The surface this antibody Fv covers spans strands, loops and helices, and it mixes acidic and basic side chains with small nonpolar patches. It belongs to the UCP032676 C2H2 type zinc-finger domain-containing protein of a Candidatus Bathyarchaeota archaeon, of which the sequence here may be one domain. All structures and outcomes below are computed predictions, and none has been checked by experiment.

Target: MAKKHVVPDFVFRCPICDLRFRKSRAVAQHLFMKRDREHIEWLKKNSIDYNEKNEAKKREAILKIKNVVEGSSLFRV

Starting design: VH: EVKLLESGPGLVQPSQTLSLTCTVSGFSLTSYSVSWVRQPPGKGLEWIAAIYADGSANYNSALKSRLSINRDTSKSQVFLKMNSLQTEDTAIYFCTRSIRALGKQYWGPGTMVTVSS VL: DIQMTQSPPSLSASLGDKVTITCQASQDIDKLLAWYQQKPGKAPRQLIRYASTLELGTPSRFSGSGSGRDFSFSISNVASEDIASYYCLQLRGLTTFGAGTKLEIK

The predicted pose of the binder on its target:
């Protein structure tokens, strides 16, 4: 019984709006895609170009955010 | 401009149910959490409950059995219910929004609730 | 839950004094701590975010320091308008407040 019912818990939280996520990439995508004033303010403070149109550069930006999320307790539940 | 405004009954009797409403503007309830905090006269601040952007909730464990928090996102309203009121529940009730990553906090002006026979 | 132990519960100071209030967290909260001022009959006002960053409009005689578990808040050159209760609160987990410190001037 024990090992068959492991459901991943929410581990991560957006520190701007408190949405919870199971994976760091999901938080990173959320932070990159939200366009309200406070999420944009955070992106600017972290030097993320949120108007970038090149798909490879968008993936690089999301990866940069993912690394920030994984390295900081600010994003943990 | 972010605003939060509490409304409630003012005076209620013991054993009744408290119903409080927080009306918000300047942000969407589907994007941000809202919390309730209370303060009995002459005493400190006590966090009560929160409702998160996904609609899930957390409660102060000492009060959890008497509390429910809900929302109507289309009306930008958050509702707190507290059953089985006692005189010790007399307090000013505030609704708040906190933005951890930016160090910003928003408070309503609070609404006084007196529980008295 | 993260407990915040705030001391002292009350302070009496003369005008011009320096006073210090401390908070200790039951676990590491980084710098996710704020200091609030509450004057009688008013809603709380945030003075300091991130343990040490003054909010806009906070007089420079207010200061905060610390990280991890141990935090301090100081008022230098205490003035009559500083009569209030002061609270720390942590934002690492579910918000919890210190018990408060009542400052009186005499």
């Amino acid at each position: 019984m024990a090992k068959k019912h492991v459901v991943p818990d929410f581990v991560f939280r957006c520190p701007i709006c408190d949405l919870r996520f199971r994976k760091s990439r999901a938080v990173a995508q959320h932070l990159f895609m939200k366009r309200d004033r406070e999420h944009i303010e955070w992106l600017k403070k972290n030097s993320i170009d949120y108007n970038e149109k090149n798909e490879a550069k968008k993936r690089e930006a999301i990866l940069k955010i993912k690394n920030v999320v994984e390295g900081s307790s600010l994003f943990r539940v | 401009e972010v605003k939060l405004l509490e409304s409630g009954p003012g005076l209620v009797q013991p054993s009744q149910t408290l119903s409080l409403t927080c009306t918000v503007s300047g942000f969407s309830l589907t994007s941000y959490s809202v919390s309730w905090v209370r303060q009995p006269p002459g005493k400190g601040l006590e966090w009560i409950a929160a409702i998160y952007a996904d609609g899930s909730a957390n409660y102060n464990s000492a009060l959890k059995s008497r509390l429910s928090i809900n929302r109507d996102t289309s009306k930008s309203q958050v509702f707190l219910k507290m059953n089985s009121l006692q005189t010790e529940d007399t307090a000013i009730y505030f609704c708040t929004r906190s933005i951890r990553a930016l160090g910003k906090q928003y408070w309503g002006p609070g609404t006084m609730v007196t529980v008295s026979s | 839950d993260i407990q915040m132990t705030q001391s002292p519960p009350s302070l009496s100071a003369s005008l011009g004094d320096k006073v210090t209030i401390t908070c200790q967290a039951s676990q590491d909260i980084d710098k996710l701590l704020a200091w609030y001022q509450q004057k009688p009959g008013k809603a709380p006002r945030q003075l300091i975010r991130y343990a040490s960053t003054l909010e806009l409009g906070t007089p420079s005689r207010f200061s905060g320091s610390g990280s991890g578990r141990d935090f301090s808040f100081s008022i230098s050159n205490v003035a009559s308008e500083d009569i209030a209760s002061y609270y720390c609160l942590q934002l690492r987990g579910l918000t919890t407040f210190g018990a408060g410190t009542k400052l009186e001037i005499k």

Antibody residues are marked VH or VL and numbered sequentially along each chain; residues without a chain label belong to the target. In the starting model, the VH loops lie across the stretch from P15 to R20 and reach the acidic helix residues E38 and E41, while VL meets S73 and L74. Each round is compared with the parent sequence, meaning the best design so far.

## Round 1: VH Y32H, VH I99F, VL L32D

VH Y32, in CDR-H1, rests against I16, C17 and D36 and hydrogen-bonds to D36 and E38. VH I99, in CDR-H3, contacts I16 and E38, and VL L32, in CDR-L1, lies against L74. Changed to histidine, phenylalanine and aspartate respectively, they give a variant that comes out behind in the prediction and is dropped.

No reliable binding pose emerges. A charge beside nonpolar L74 or a bulky ring against I16 could be costly, but the three effects cannot be separated.

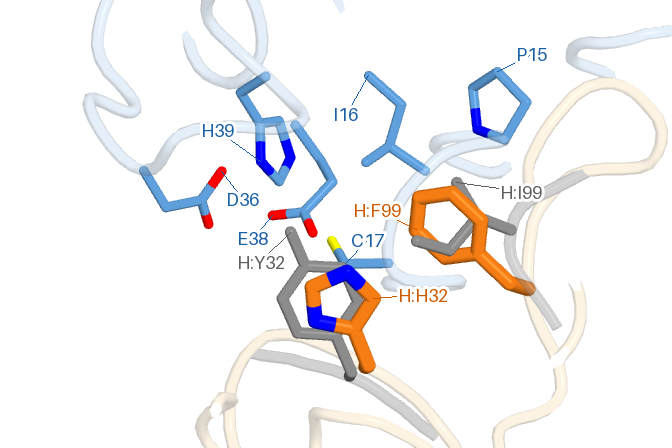
VH Y32H and I99F overlaid on the parent's pose near I16, C17, D36 and E38, with old side chains in gray, new ones in orange and target residues in blue. Each close-up shows one of several predicted models, with close polar atoms joined by dashes; the discussion ignores those that don't recur across predictions.

## Round 2: VH S98T

VH S98, in CDR-H3, only grazes D18, and threonine adds a methyl group to it. Predicted affinity is higher, so this variant becomes the parent sequence.

The threonine itself just brushes I16. Elsewhere, VH R100 gains a salt bridge to D18 and leaves L74, while VL R92 gains a backbone hydrogen bond to R13 despite their like charges. VH S33 and VH L102 lose close contact with D18 and E38 respectively. The branched side chain may help indirectly, by adjusting how the loop sits.

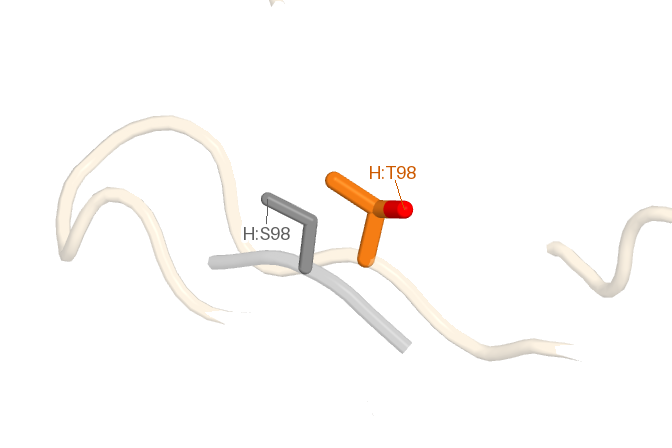
VH S98T, with no target residue near enough to be drawn.

## Round 3: VH L102K

VH L102, in CDR-H3, now has no lasting contact with the target, though it began against E38 and E41. A lysine here is disfavored by the calculation, and the parent sequence stays.

A positive charge would seem to suit those glutamates, but the model finds no dependable pose, leaving the loss unexplained.

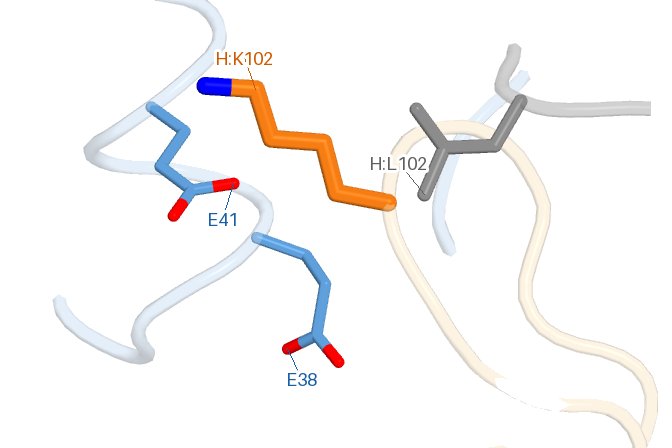
VH L102K overlaid on the parent's pose, beside E38 and E41.

## Round 4: VH L102K, VL L32I

The same lysine is paired with an isoleucine at VL L32, the leucine that lies against L74. Predicted affinity is much lower, and neither substitution is kept.

Again the pose is uncertain. Isoleucine branches closer to the backbone than leucine and might fit differently, but there are no trustworthy contacts to confirm this.

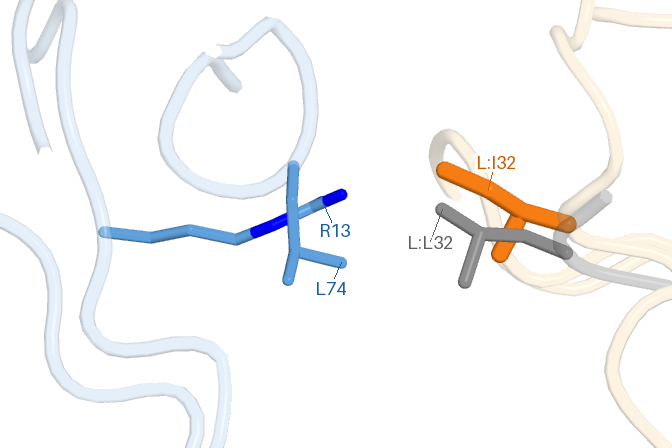
VL L32I overlaid on the parent's pose, with R13 and L74.

## Round 5: VH N58E, VH L102K, VL L32I

The previous pair is joined by a glutamate at VH N58, a CDR-H2 residue that lightly touches R20. The variant comes out level with the parent sequence, which remains in place.

VH K102 now forms salt bridges with E38 and E41, while VH R97 loses its bridge to E38 and VL I32 has no stable contact. Since VH N58E is the only difference from round 4, it accounts for the recovery in this background. Charge attraction to R20 is a possible reason, though the glutamate only skims it.

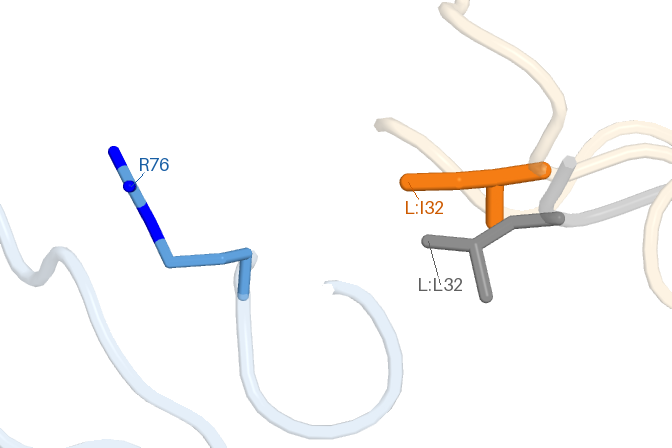
VL L32I near R76, with the earlier binder overlaid on the variant's pose.

## Round 6: VH S33L, VH S56N

VH S33, in CDR-H1, sits at the edge of C17 and D18, and VH S56, in CDR-H2, hydrogen-bonds to R20. With leucine and asparagine in their places, the design falls behind in the prediction and is set aside.

The leucine presses against D18, the asparagine lets go of R20, and VH Y32 loses its close fit with D36. Covering a carboxylate with a nonpolar group and giving up a hydrogen bond are both plausible costs.

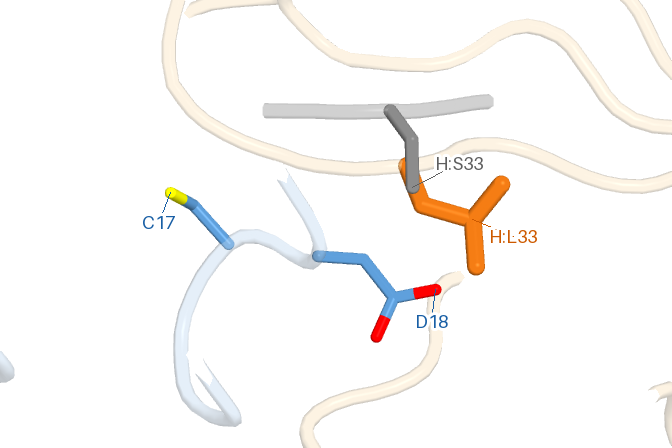
VH S33L beside C17 and D18.

## Round 7: VH Y32W, VL R92Y

VH Y32 contacts I16, C17, D36 and H39 and hydrogen-bonds to D36 and E38. VL R92, in CDR-L3, has a backbone hydrogen bond with R13 and leans on R76, bonding to its backbone too. Tryptophan and tyrosine at these positions leave predicted affinity about the same, and the parent sequence stands.

The tryptophan covers I16, C17 and E38 without the old hydrogen bonds. The new tyrosine keeps the backbone bond to R13 and trades R76 for S73. Relief of the repulsion with R13 may offset what is lost.

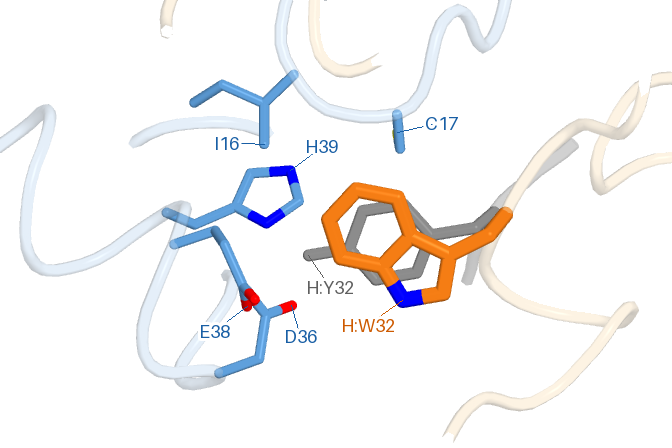
VH Y32W among I16, C17, D36, E38 and H39.

## Round 8: VH Y32T

The same tyrosine, with its broad contacts and hydrogen bonds, is replaced by the much smaller threonine. The calculation shows no clear preference, and the tyrosine stays.

Threonine makes only glancing contact with I16 and C17. As both larger and smaller residues are tolerated, the tyrosine seems to contribute less than its contacts suggest, and its removal alone is unlikely to explain round 1.

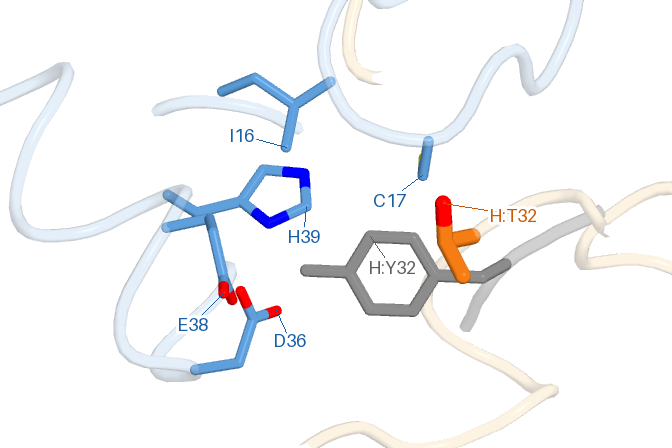
VH Y32T with I16, C17, D36, E38 and H39.

## Round 9: VH A101Q, VL R92L

VH A101, in CDR-H3, nestles against P15 and I16 and shares a backbone-to-backbone hydrogen bond with P15. VL R92 engages R13 and R76. Putting in glutamine and leucine respectively is strongly disfavored by the calculation, and both are discarded.

The model cannot place this variant with confidence. Since VL position 92 accepted tyrosine in round 7, one suspect is the glutamine, which may be too long for a spot where the backbones meet. The leucine could also contribute.

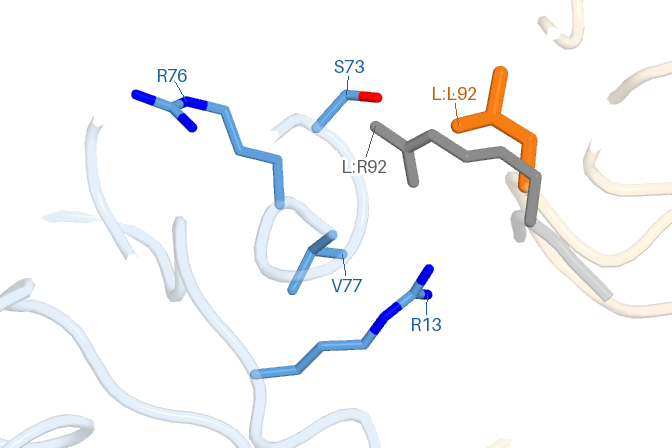
VL R92L overlaid on the parent's pose, with R13, S73, R76 and V77.

## Round 10: VH S31G, VH S56T

VH S31, in CDR-H1, hydrogen-bonds to K34, and VH S56 to R20. Glycine at the first and threonine at the second come out even with the parent sequence and are not adopted.

The threonine retains a hydroxyl and the bond to R20, whereas the glycine merely brushes C17. The K34 bond therefore looks dispensable.

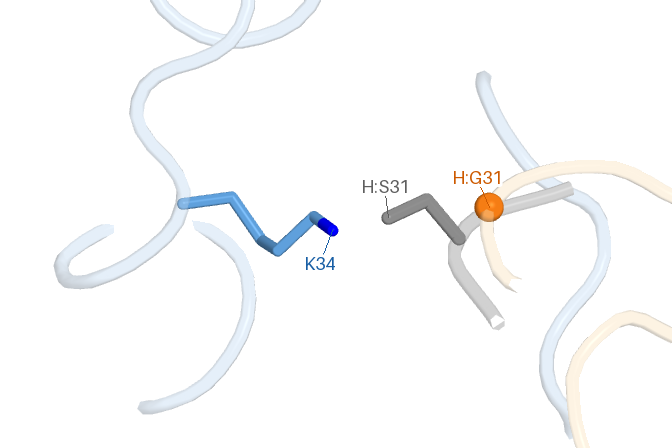
VH S31G next to K34.

## Round 11: VH A57Y

VH A57, in CDR-H2, is in marginal contact with R20. With tyrosine there, predicted affinity is essentially unchanged, so the alanine remains.

The ring finds no lasting partner on the target, which probably explains why the added bulk makes little difference.

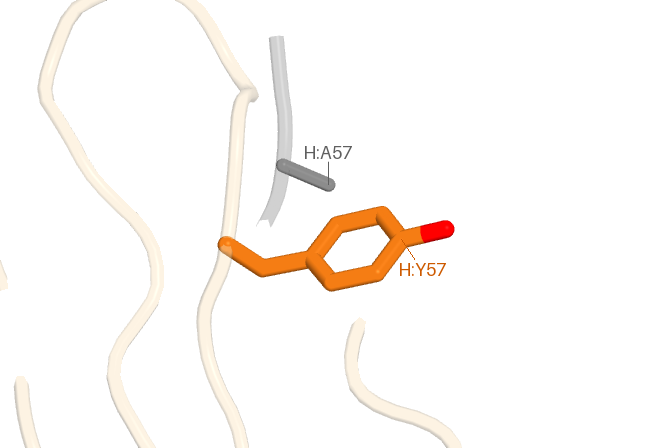
VH A57Y, with no target residue within drawing range.

## Round 12: VH S31H, VH Y52F, VH A53G

VH S31 bonds to K34, while in CDR-H2, VH Y52 lies over D18 and R20 and VH A53 touches L19. Histidine, phenylalanine and glycine together are neither favored nor disfavored by the calculation, and the parent sequence is retained.

Phenylalanine preserves the contacts with D18 and R20, suggesting that the ring matters more than the hydroxyl. The histidine only skims C17 and K34, and the glycine nearly loses L19.

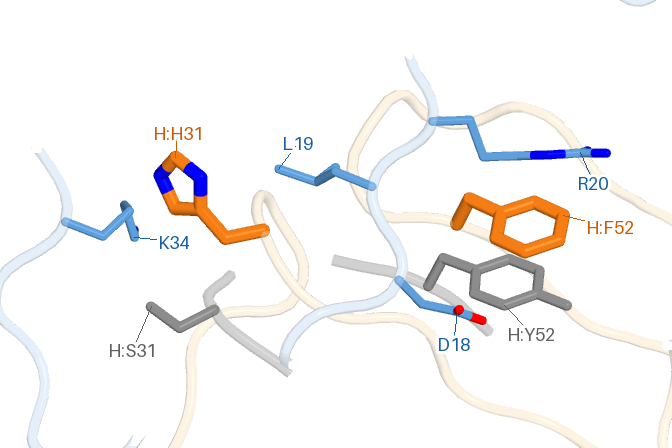
VH S31H and Y52F with D18, L19, R20 and K34.

## Round 13: VH N58E, VH L102K, VH Q105M

The two VH substitutions of round 5 return, now with methionine at VH Q105 in CDR-H3. Of the old residues, VH N58 grazes R20 and the others have no persistent contact. This combination comes out ahead in the prediction, and all three substitutions enter the parent sequence.

VH E58 forms a salt bridge with R20. VH K102 forms one with E38, despite lying near positive R37, while VH R97 loses its own bridge to E38. Matching charges at separate parts of the site is a likely benefit. The methionine stays off the target, and its share is unknown, because this variant also differs from round 5 in keeping VL L32.

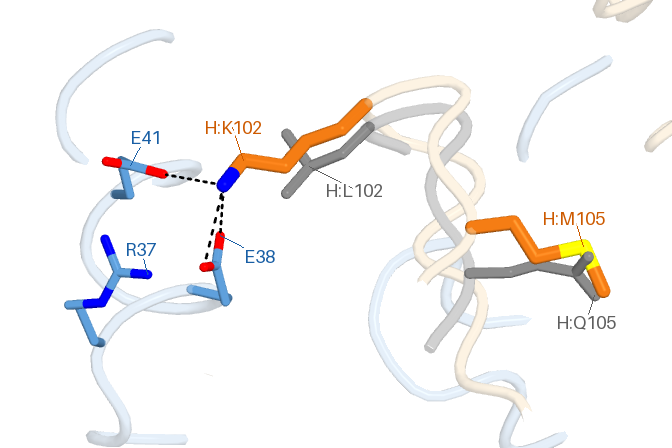
VH L102K and Q105M with R37, E38 and E41.

## Round 14: VL L32I, VL T95L

VL L32 lies against L74, and VL T95, in CDR-L3, makes no regular contact. Isoleucine and leucine here bring no clear change in predicted affinity and are not carried forward.

The isoleucine still meets L74, and the new leucine remains out of contact. Either branched nonpolar residue seems able to serve L74.

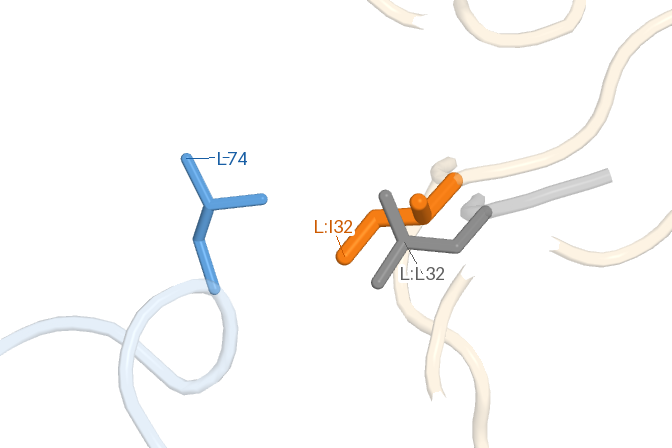
VL L32I beside L74.

## Round 15: VH S31K, VH R100Y

VH S31 hydrogen-bonds to K34. VH R100, in CDR-H3, lies along R13, P15 and D18, with a backbone hydrogen bond to P15 and a salt bridge to D18. With lysine and tyrosine respectively, the variant comes out far behind in the prediction and is rejected.

No credible pose is found. Tyrosine cannot form the salt bridge, and lysine would put a positive charge near K34. VH position 31 has tolerated other residues, which casts suspicion on the loss of arginine without proving it responsible.

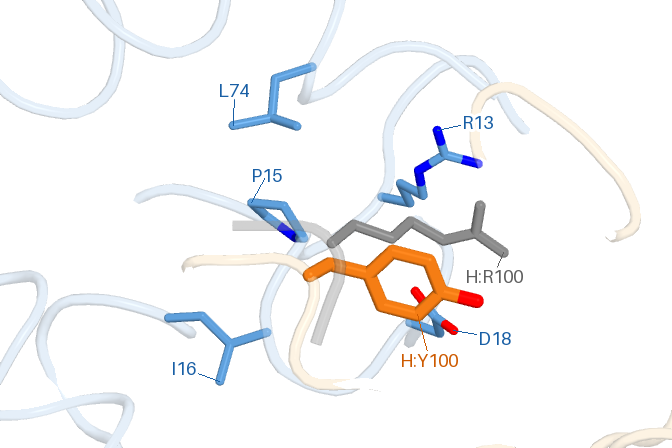
VH R100Y overlaid on the parent's pose, with R13, P15, I16, D18 and L74.

## Round 16: VH I99Y, VH K102R

VH I99 rests on E38, and VH K102 forms a salt bridge with it, close to R37. The first becomes aromatic and the second becomes arginine. Predicted affinity is far lower, so the parent sequence is unchanged.

The tyrosine contacts I16 and E38, but the arginine holds on to nothing. VH R97 regains E38, while VH S33 trades its hydrogen bond to D18 for a backbone bond to C17, and VH A53 leaves L19. The larger side chains may shift the fit of the loops, though neither is tested alone.

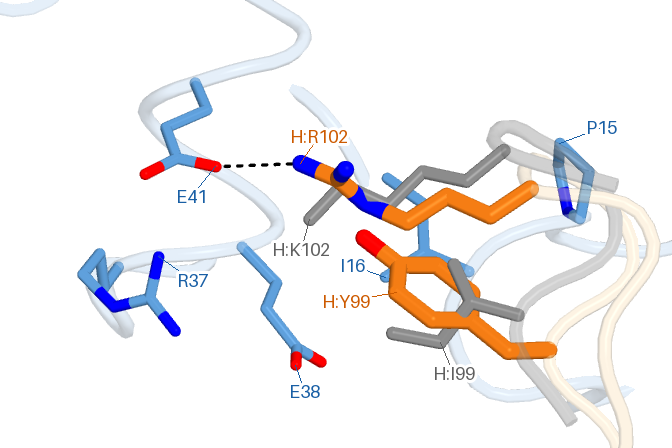
VH I99Y and K102R with P15, I16, R37, E38 and E41.

## Round 17: VH K104L, VL L32I

VH K104, in CDR-H3, began with a salt bridge to E41 but no longer has a stable partner. It becomes leucine, while VL L32, against L74, becomes isoleucine. The pair is favored by the calculation and joins the parent sequence.

The leucine does not engage the target, and the isoleucine keeps L74. VH R97 recovers its salt bridge to E38, although some contacts with L19, D18 and R13 fade and VL R49 approaches like-charged K45. Removing an unpaired positive charge may help VH R97 settle. Round 14 hints that the isoleucine adds little, but neither substitution is isolated.

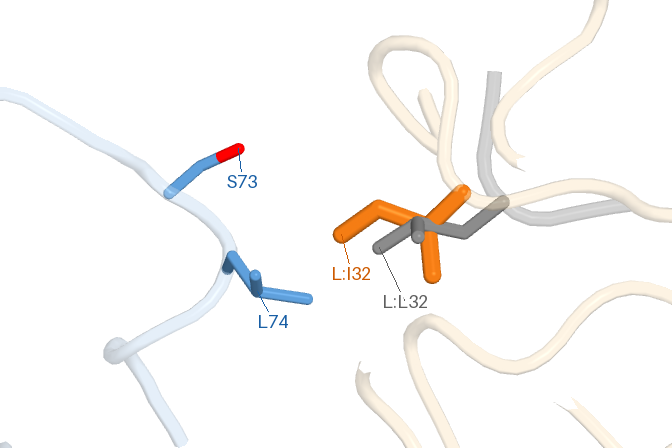
VL L32I with S73 and L74.

## Round 18: VH T30R, VH S31T

In CDR-H1, VH T30 has no lasting target contact, and VH S31 now only brushes C17, K34, D36 and H39. With arginine and threonine respectively, predicted affinity is higher, and both are kept.

The threonine settles against D36, perhaps helped by its extra methyl group. The arginine finds no fixed partner, so any contribution from it would presumably be indirect.

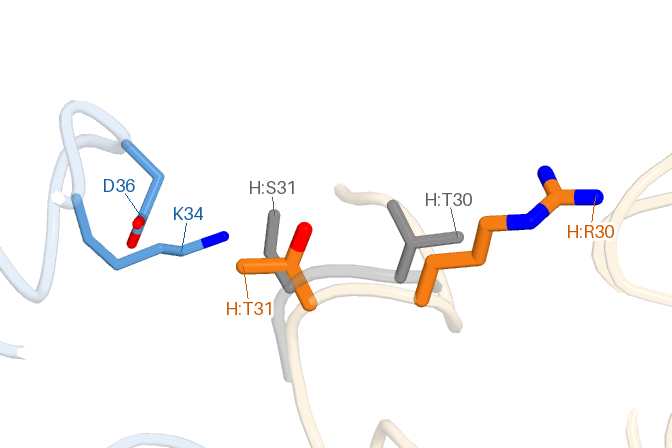
VH S31T and T30R with K34 and D36.

## The resulting design

The round 18 variant is the best overall. It comes out far ahead of the starting design in the prediction, with a confidently modelled interface. It carries VH T30R, S31T, N58E, S98T, L102K, K104L and Q105M, together with VL L32I.

Final design: VH: EVKLLESGPGLVQPSQTLSLTCTVSGFSLRTYSVSWVRQPPGKGLEWIAAIYADGSAEYNSALKSRLSINRDTSKSQVFLKMNSLQTEDTAIYFCTRTIRAKGLMYWGPGTMVTVSS VL: DIQMTQSPPSLSASLGDKVTITCQASQDIDKILAWYQQKPGKAPRQLIRYASTLELGTPSRFSGSGSGRDFSFSISNVASEDIASYYCLQLRGLTTFGAGTKLEIK

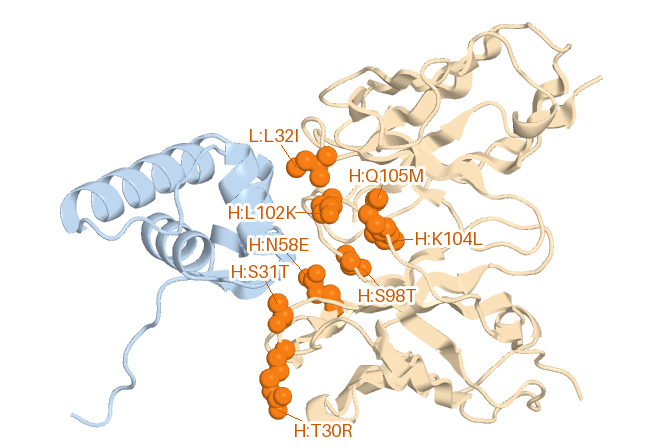
The whole final complex, with the target in pale blue, the binder in pale orange and side chains that differ from the start as orange spheres.

## What this target wants

The predictions favor a CDR-H3 that lies backbone to backbone with P15 and offers positive charges to the acidic residues on either side. VH R100 pairs with D18, VH R97 with E38, and VH K102 with E38 and E41. The lysine depends on context: it is disfavored alone and tolerated or favored only in variants that also have VH E58, although that glutamate's bridge to R20 is not a steady feature of the final model. Between these charges, the favored designs have compact residues: threonine at VH 98, isoleucine at VH 99 and alanine at VH 101.

Around this core, the calculations favor a small hydroxyl residue at VH 33 and an aromatic ring at VH 52 for D18, and leucine or isoleucine at VL 32 for L74. VH T31 and VH Y32 cover D36, but both positions accept varied side chains.

Variants that enlarge VH 99 or VH 101, replace VH R100, swap VH K102 for arginine, put leucine against D18 or put aspartate against L74 all fare worse in the predictions. Each of these changes comes with other substitutions, so they are best treated as risks to avoid, with their individual costs still uncertain.